# Fitting a nanobody to ribosomal protein bL17

The surface this nanobody covers is a patch of beta strands, where exposed leucine and phenylalanine side chains lie among charged residues and neighboring loops. It belongs to bL17, a protein of the large ribosomal subunit from Francisella tularensis subsp. holarctica.

Target sequence: MRHRKQGRKFGRTSSHRKAMFKNMSASLINHELIKTTLPKAKELRTIVEPLVTLAKREHKLRQELDTNSNEFKAQSVALRRQAFDFLRNKAAVTKLFEEFGARYAERAGGYTRILKCGYRFGDKAPMAFIELVDRPQVEEAADEE

Starting nanobody sequence: QVQLQESGGGLVQPGGSLRLSCAASGFTFSYYHMYWVRQAPEKGLEWVSTITYDGSIKYYKDSVKGRFTVSRDNAKNTLYLQMNSLKPEDAAQYYCARGSSKYRDVIYRGQGTQVTVSS

Every structure and binding change here is computed, and none has been measured in the lab. Numbering runs sequentially along each chain rather than by an antibody scheme, and residues belong to the nanobody unless marked as the target's.

At the start, Y35, W47, T50 and Y59 gather around target F129, while H33, T50, T52 and Y59 cover target L33. These come from the framework and the first two binding loops, CDR1 and CDR2. The third loop, CDR3, meets target R113. Each design is built on and compared with the best one so far, called the parent.

## CDR1 and CDR2 over target L33

Design 1 combines H33E in CDR1 with Y53R in CDR2. With these applied, predicted binding is greatly reduced. In the parent, H33 lies against target E32, L33 and E131 and hydrogen bonds to the backbone of that E32, while Y53 hydrogen bonds to target K95. The variant has no reliable placement. Putting a glutamate near target acids and an arginine near a target lysine may cause repulsion, but the two effects cannot be separated.

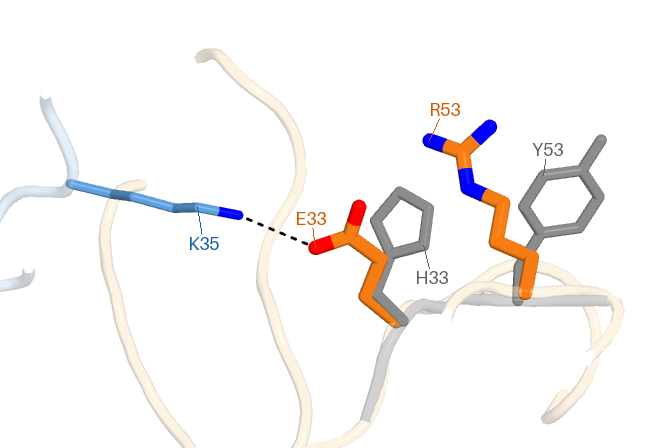
H33E and Y53R with target K35, the parent overlaid on the new pose; old side chains are gray, new ones orange and target residues blue. Each close-up shows one of several predicted models, with close polar atoms joined by dashes; the discussion ignores those that don't recur across predictions.

Design 2 pairs H33M with T50Y in CDR2, and its modelled grip is far looser than the parent's. No convincing binding position emerges. Methionine lacks histidine's polar ring, and tyrosine may be too bulky for the space T50 fills against target L33 and F129. Either could be responsible.

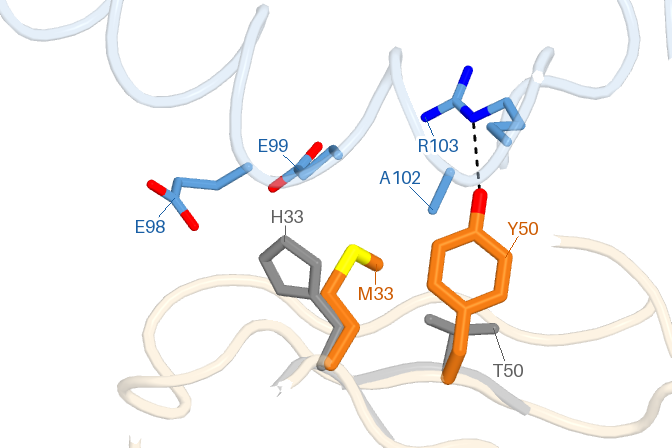
H33M and T50Y with target E98, E99, A102 and R103, the parent overlaid on the new pose.

If you make T52F and Y59M in CDR2, as design 3 does, predicted binding stays about level. F52 keeps the contact with target L33 and also reaches target E32. Y59 spans target L33, I34, K35 and F129 and hydrogen bonds to the lysine's backbone, whereas M59 retains only the leucine contact. One substitution might offset the other, though the nanobody also docks differently. The parent stays.

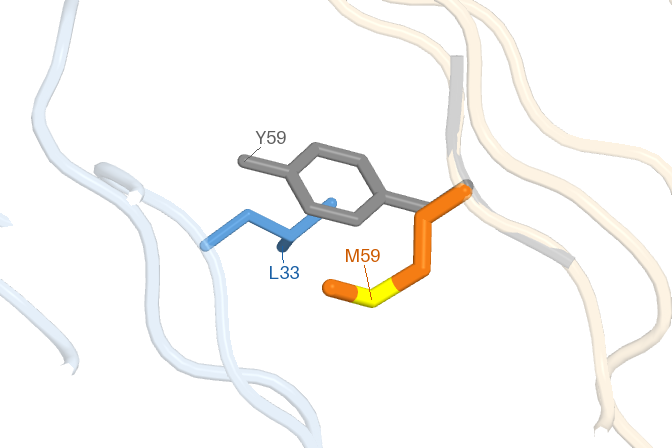
Y59M with target L33, the parent superimposed on the new pose.

For design 4, T50K alone, computed binding deteriorates sharply. The small threonine rests on target L33 and F129, and with lysine there the complex has no dependable arrangement. A likely reason is the cost of burying a charge against these hydrophobic side chains.

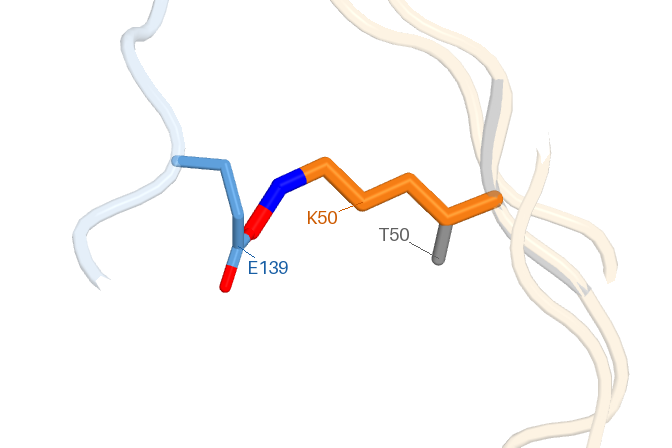
T50K with target E139, the parent superimposed on the new pose.

## CDR3 and CDR1 near target R113 and D134

Design 5, S56N in CDR2 with S100Q in CDR3, looks like a wash in silico. S56 only grazes target H31, and N56 has no lasting partner. Where S100 hydrogen bonds to target R113 through its backbone, the longer Q100 uses its side chain, also touching target V133 and bonding to the backbone of target L132. The nanobody shifts and loses packing by Y32 and Y53, which may cancel the gains. Neither substitution is kept.

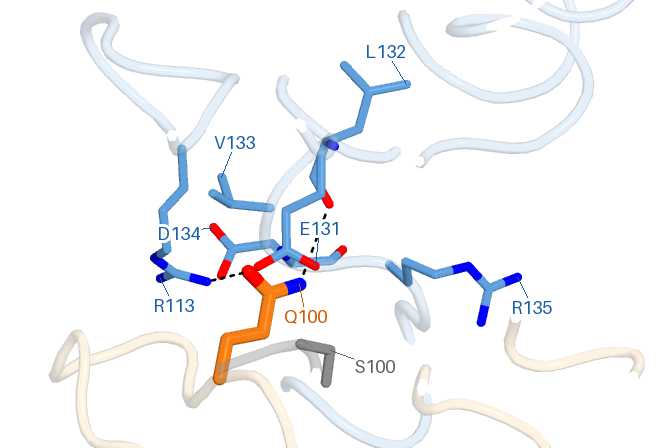
S100Q with target R113 and the target stretch from E131 to R135.

With S101D applied in design 6, predicted binding is essentially maintained. A backbone hydrogen bond to target R113 gives way to a salt bridge, an attraction between opposite charges. The aspartate also sits near target E140, however, so repulsion may offset the benefit. The parent keeps its serine.

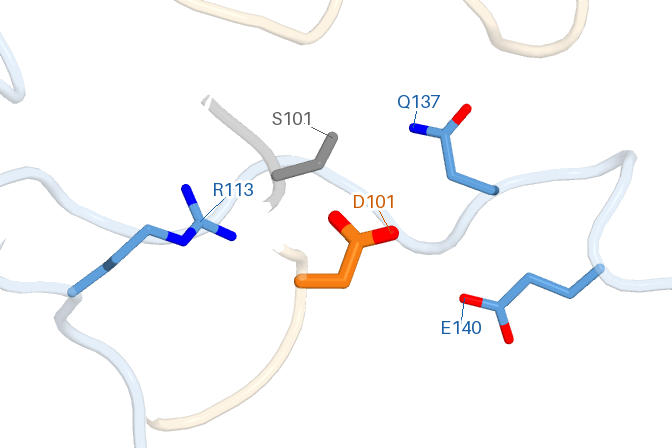
S101D with target R113, Q137 and E140.

Design 7 carries Y31N in CDR1, and its modelled grip is tighter than before. Y31 merely brushes target D134, and the smaller N31 is just as lightly in touch with target E140. The nanobody shifts, and Y32 stops packing against target D134. These contacts do not explain the gain. This design becomes the parent.

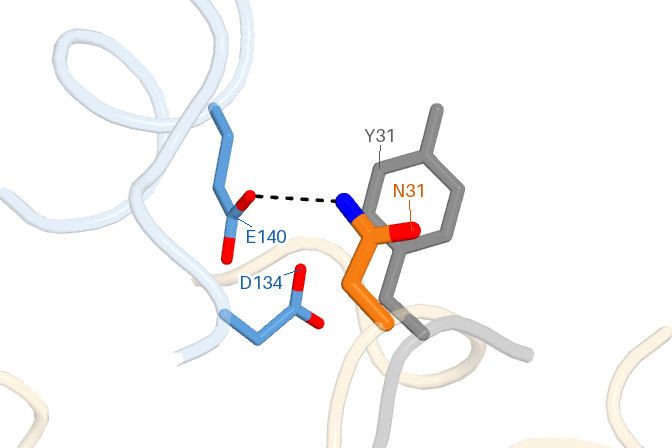
Y31N with target D134 and E140.

Make S101V in this parent, giving design 8, and expected binding stays put. S101 by now only skims target R113 and its surroundings, while valine rests against target D134. In the shifted complex, S56 gains a hydrogen bond to target H31, but Y35 leaves target L115 and T50 leaves target L33. The trade appears even, and valine is not carried forward.

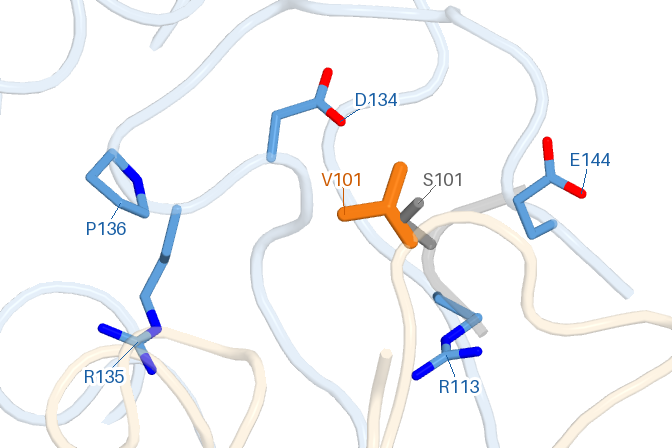
S101V with target R113, D134, R135, P136 and E144.

## CDR3 along the target R113 strand, with CDR2 alongside

Design 9 introduces S100D and Y103E, and relative to the parent, predicted binding improves greatly. D100 keeps the backbone hydrogen bond to target R113. Y103 has only a glancing contact with that arginine, and E103 has no consistent target contact at all.

The new interactions appear further along the loop as the nanobody shifts. R104 meets target R45, and D105 forms a salt bridge with that same arginine and a hydrogen bond to the backbone of target I114. The substitutions plausibly work by repositioning their neighbors, though neither can take the credit alone. Both enter the parent.

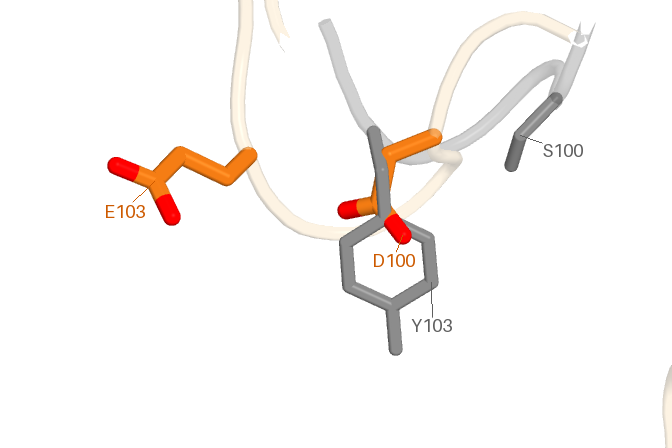
S100D and Y103E, with no target residue near enough to draw.

In silico, design 10, I57Q in CDR2 with R104P, looks like a major downgrade. Q57 replaces packing against target H31 with a hydrogen bond. The parent's R104, despite lying near the like-charged target R45, makes a salt bridge with target E49 and bonds to the backbone of target T112. Proline loses both, although it still touches target G110 and makes a backbone bond to target R113. T50 and T52 also slip off target L33, so the damage may be spread across both loops.

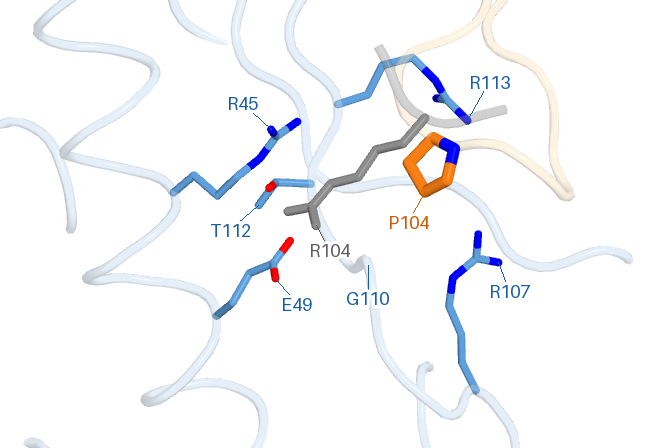
R104P with target R45, E49, R107, G110, T112 and R113.

With Y59V and R104K in design 11, binding is expected to be much reduced. The complex is too uncertain to assign new contacts. Valine probably cannot span target L33, K35 and F129 as tyrosine does, and lysine keeps arginine's charge without its broad, flat hydrogen-bonding group. Either loss could matter.

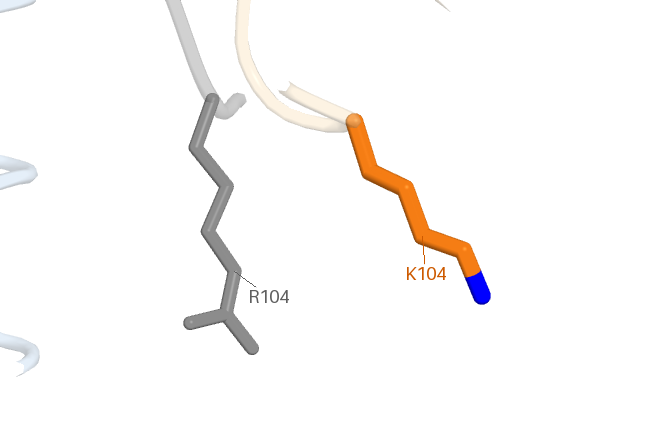
R104K, with the parent overlaid on the new pose and no target residue near enough to draw.

Design 12 places G99W near the start of CDR3, and its computed grip is far looser. Glycine hardly reaches target R113, whereas tryptophan settles against target L115. But the nanobody moves, breaking the hydrogen bonds from H33 to target E32 and from Y35 to target E131, and lifting T50 off target L33. The large ring seems to win its own contact at the expense of established ones.

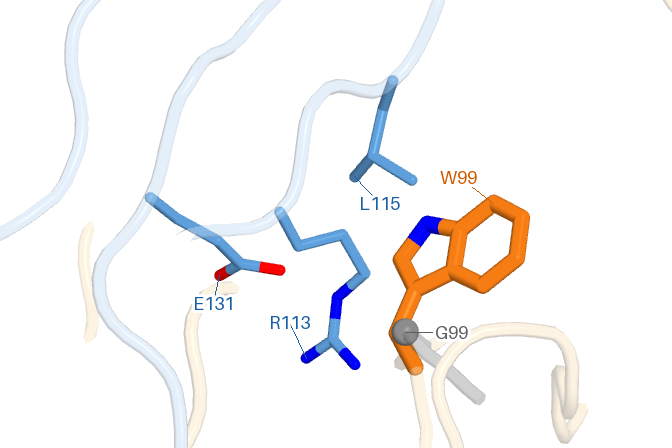
G99W with target R113, L115 and E131.

If you make K58T in CDR2 and V106E in CDR3, as in design 13, predicted binding goes up. Neither residue at position 58 holds a target contact, and both at 106 only skim target R113 and L115. R104, however, exchanges its packing against target R45 for packing along target T112 and R113, with a backbone hydrogen bond to the latter. A better seated CDR3 may explain the gain, perhaps helped by a more negative nanobody near these target arginines. Both substitutions are carried forward.

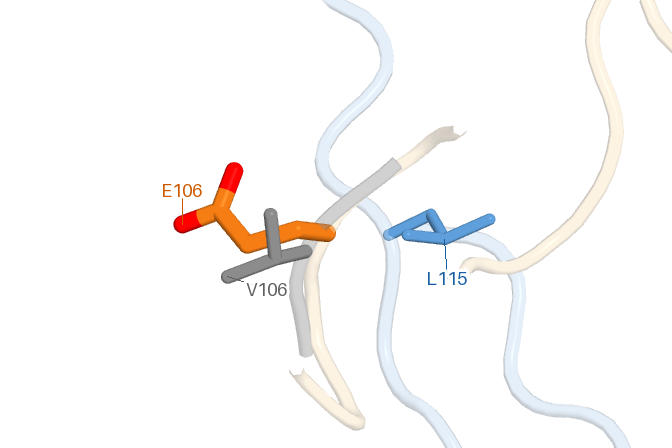
V106E with target L115.

For design 14, S101T with I107L, computed binding persists about unchanged. Like serine, T101 makes only light contacts, and leucine takes over isoleucine's packing against target L115, as one might expect of similar hydrophobic side chains. Hydrogen bonds appear elsewhere while T52 loses target L33. The parent stands.

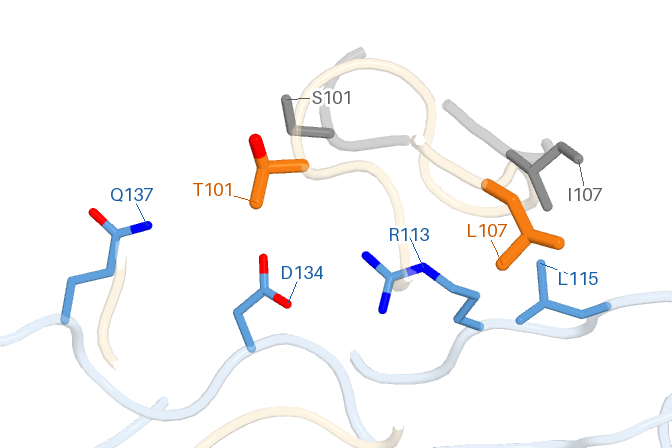
S101T and I107L with target R113, L115, D134 and Q137.

Design 15 isolates S101T, which also looks like a wash in silico. The extra methyl group leaves this residue at the fringe of target R113. T28 gains contacts with target E140 and D143 while N31 loses its packing against target R135, with no evident net benefit. Serine stays.

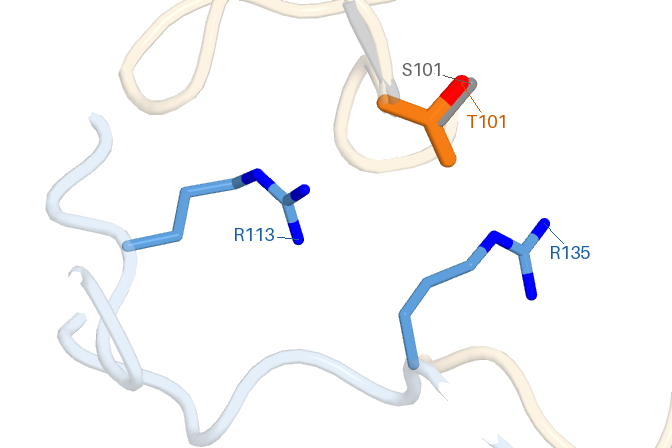
S101T with target R113 and R135.

## CDR1 and CDR2 around target F129 and R135

With T28N in CDR1 and T50M applied in design 16, predicted binding is maintained. Position 28 brushes target Q137 either way. M50 preserves the packing against target L33 and F129, although H33 loses its hold on target E32. Methionine is long and flexible like lysine but uncharged, which suggests that charge rather than length is the trouble with T50K, albeit in a different parent. Neither substitution is adopted.

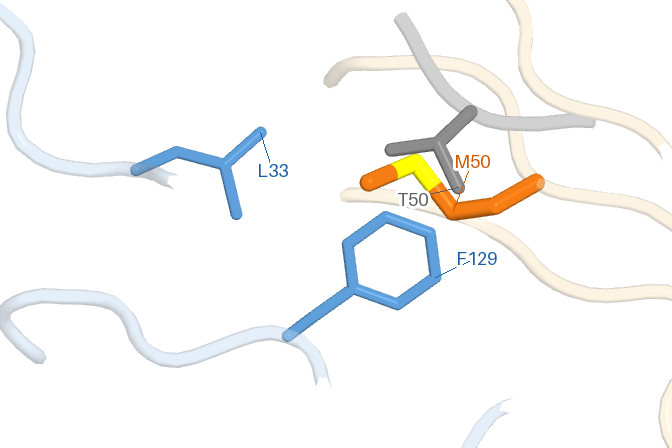
T50M with target L33 and F129.

Design 17 reverses earlier substitutions with N31Y and E106V, and its modelled grip is about as tight as before. Y31 still lies against target R135 but lacks asparagine's hydrogen bond to its backbone. R104 loses its packing along target T112 and R113, while Y32 gains a hydrogen bond to target D134 and Y35 reaches target L33. The parent is retained, but the value of N31 and E106 appears to depend on context.

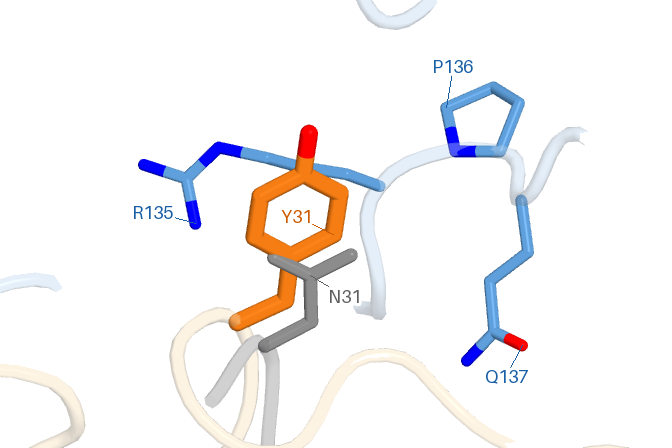
N31Y with target R135, P136 and Q137.

Make Y59Q alone, as in design 18, and predicted binding goes down. Tyrosine covers target L33, K35 and F129, but glutamine keeps only the phenylalanine, and T50 also loses target L33. New contacts between T28 and target E140 apparently cannot replace a broad ring over this patch.

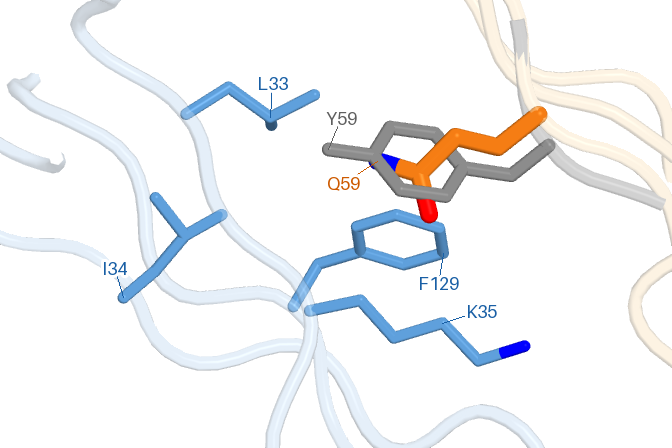
Y59Q with target L33, I34, K35 and F129.

## The whole interface

The best design overall is design 13, carrying Y31N, K58T, S100D, Y103E and V106E. Its interface is modelled with confidence, and it is predicted to bind far better than the starting nanobody.

Final sequence: QVQLQESGGGLVQPGGSLRLSCAASGFTFSNYHMYWVRQAPEKGLEWVSTITYDGSITYYKDSVKGRFTVSRDNAKNTLYLQMNSLKPEDAAQYYCARGDSKERDEIYRGQGTQVTVSS

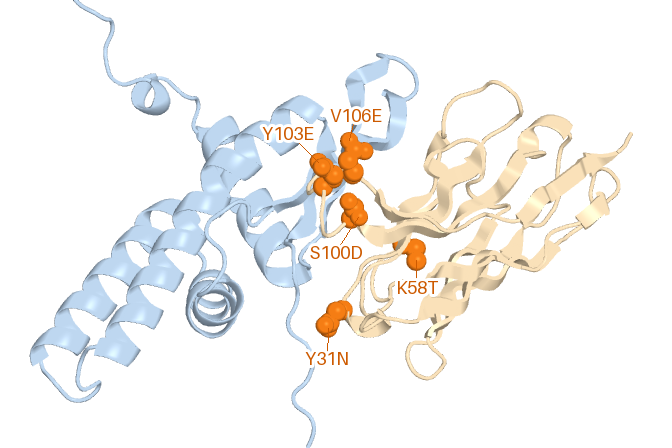
The final complex, with the target pale blue, the nanobody pale orange and side chains that differ from the start as orange spheres.

The predictions favor an uncharged, largely aromatic cover over target L33 and F129, supplied by H33, Y35, W47, T50 and Y59. Position 50 suits threonine and tolerates methionine. Tyrosine is the safest choice at 59, where methionine breaks even alongside T52F in a different pose. Histidine is worth keeping at 33, although it is only ever replaced together with another residue.

In CDR3, they favor complementary charges and backbone hydrogen bonds: arginine at 104 for target E49 and T112, aspartate at 105 for target R45 and I114, and a hydrophobic side chain at 107 for target L115. The acidic pair at 100 and 103 seems to support this arrangement indirectly, while position 101 accepts several small side chains.

The predictions disfavor lysine at 50, tryptophan at 99 and glutamine at 59, and both paired designs that replace R104 fare poorly. On this surface, the computed gains come from changing residues at the margins while keeping the central side chains in place.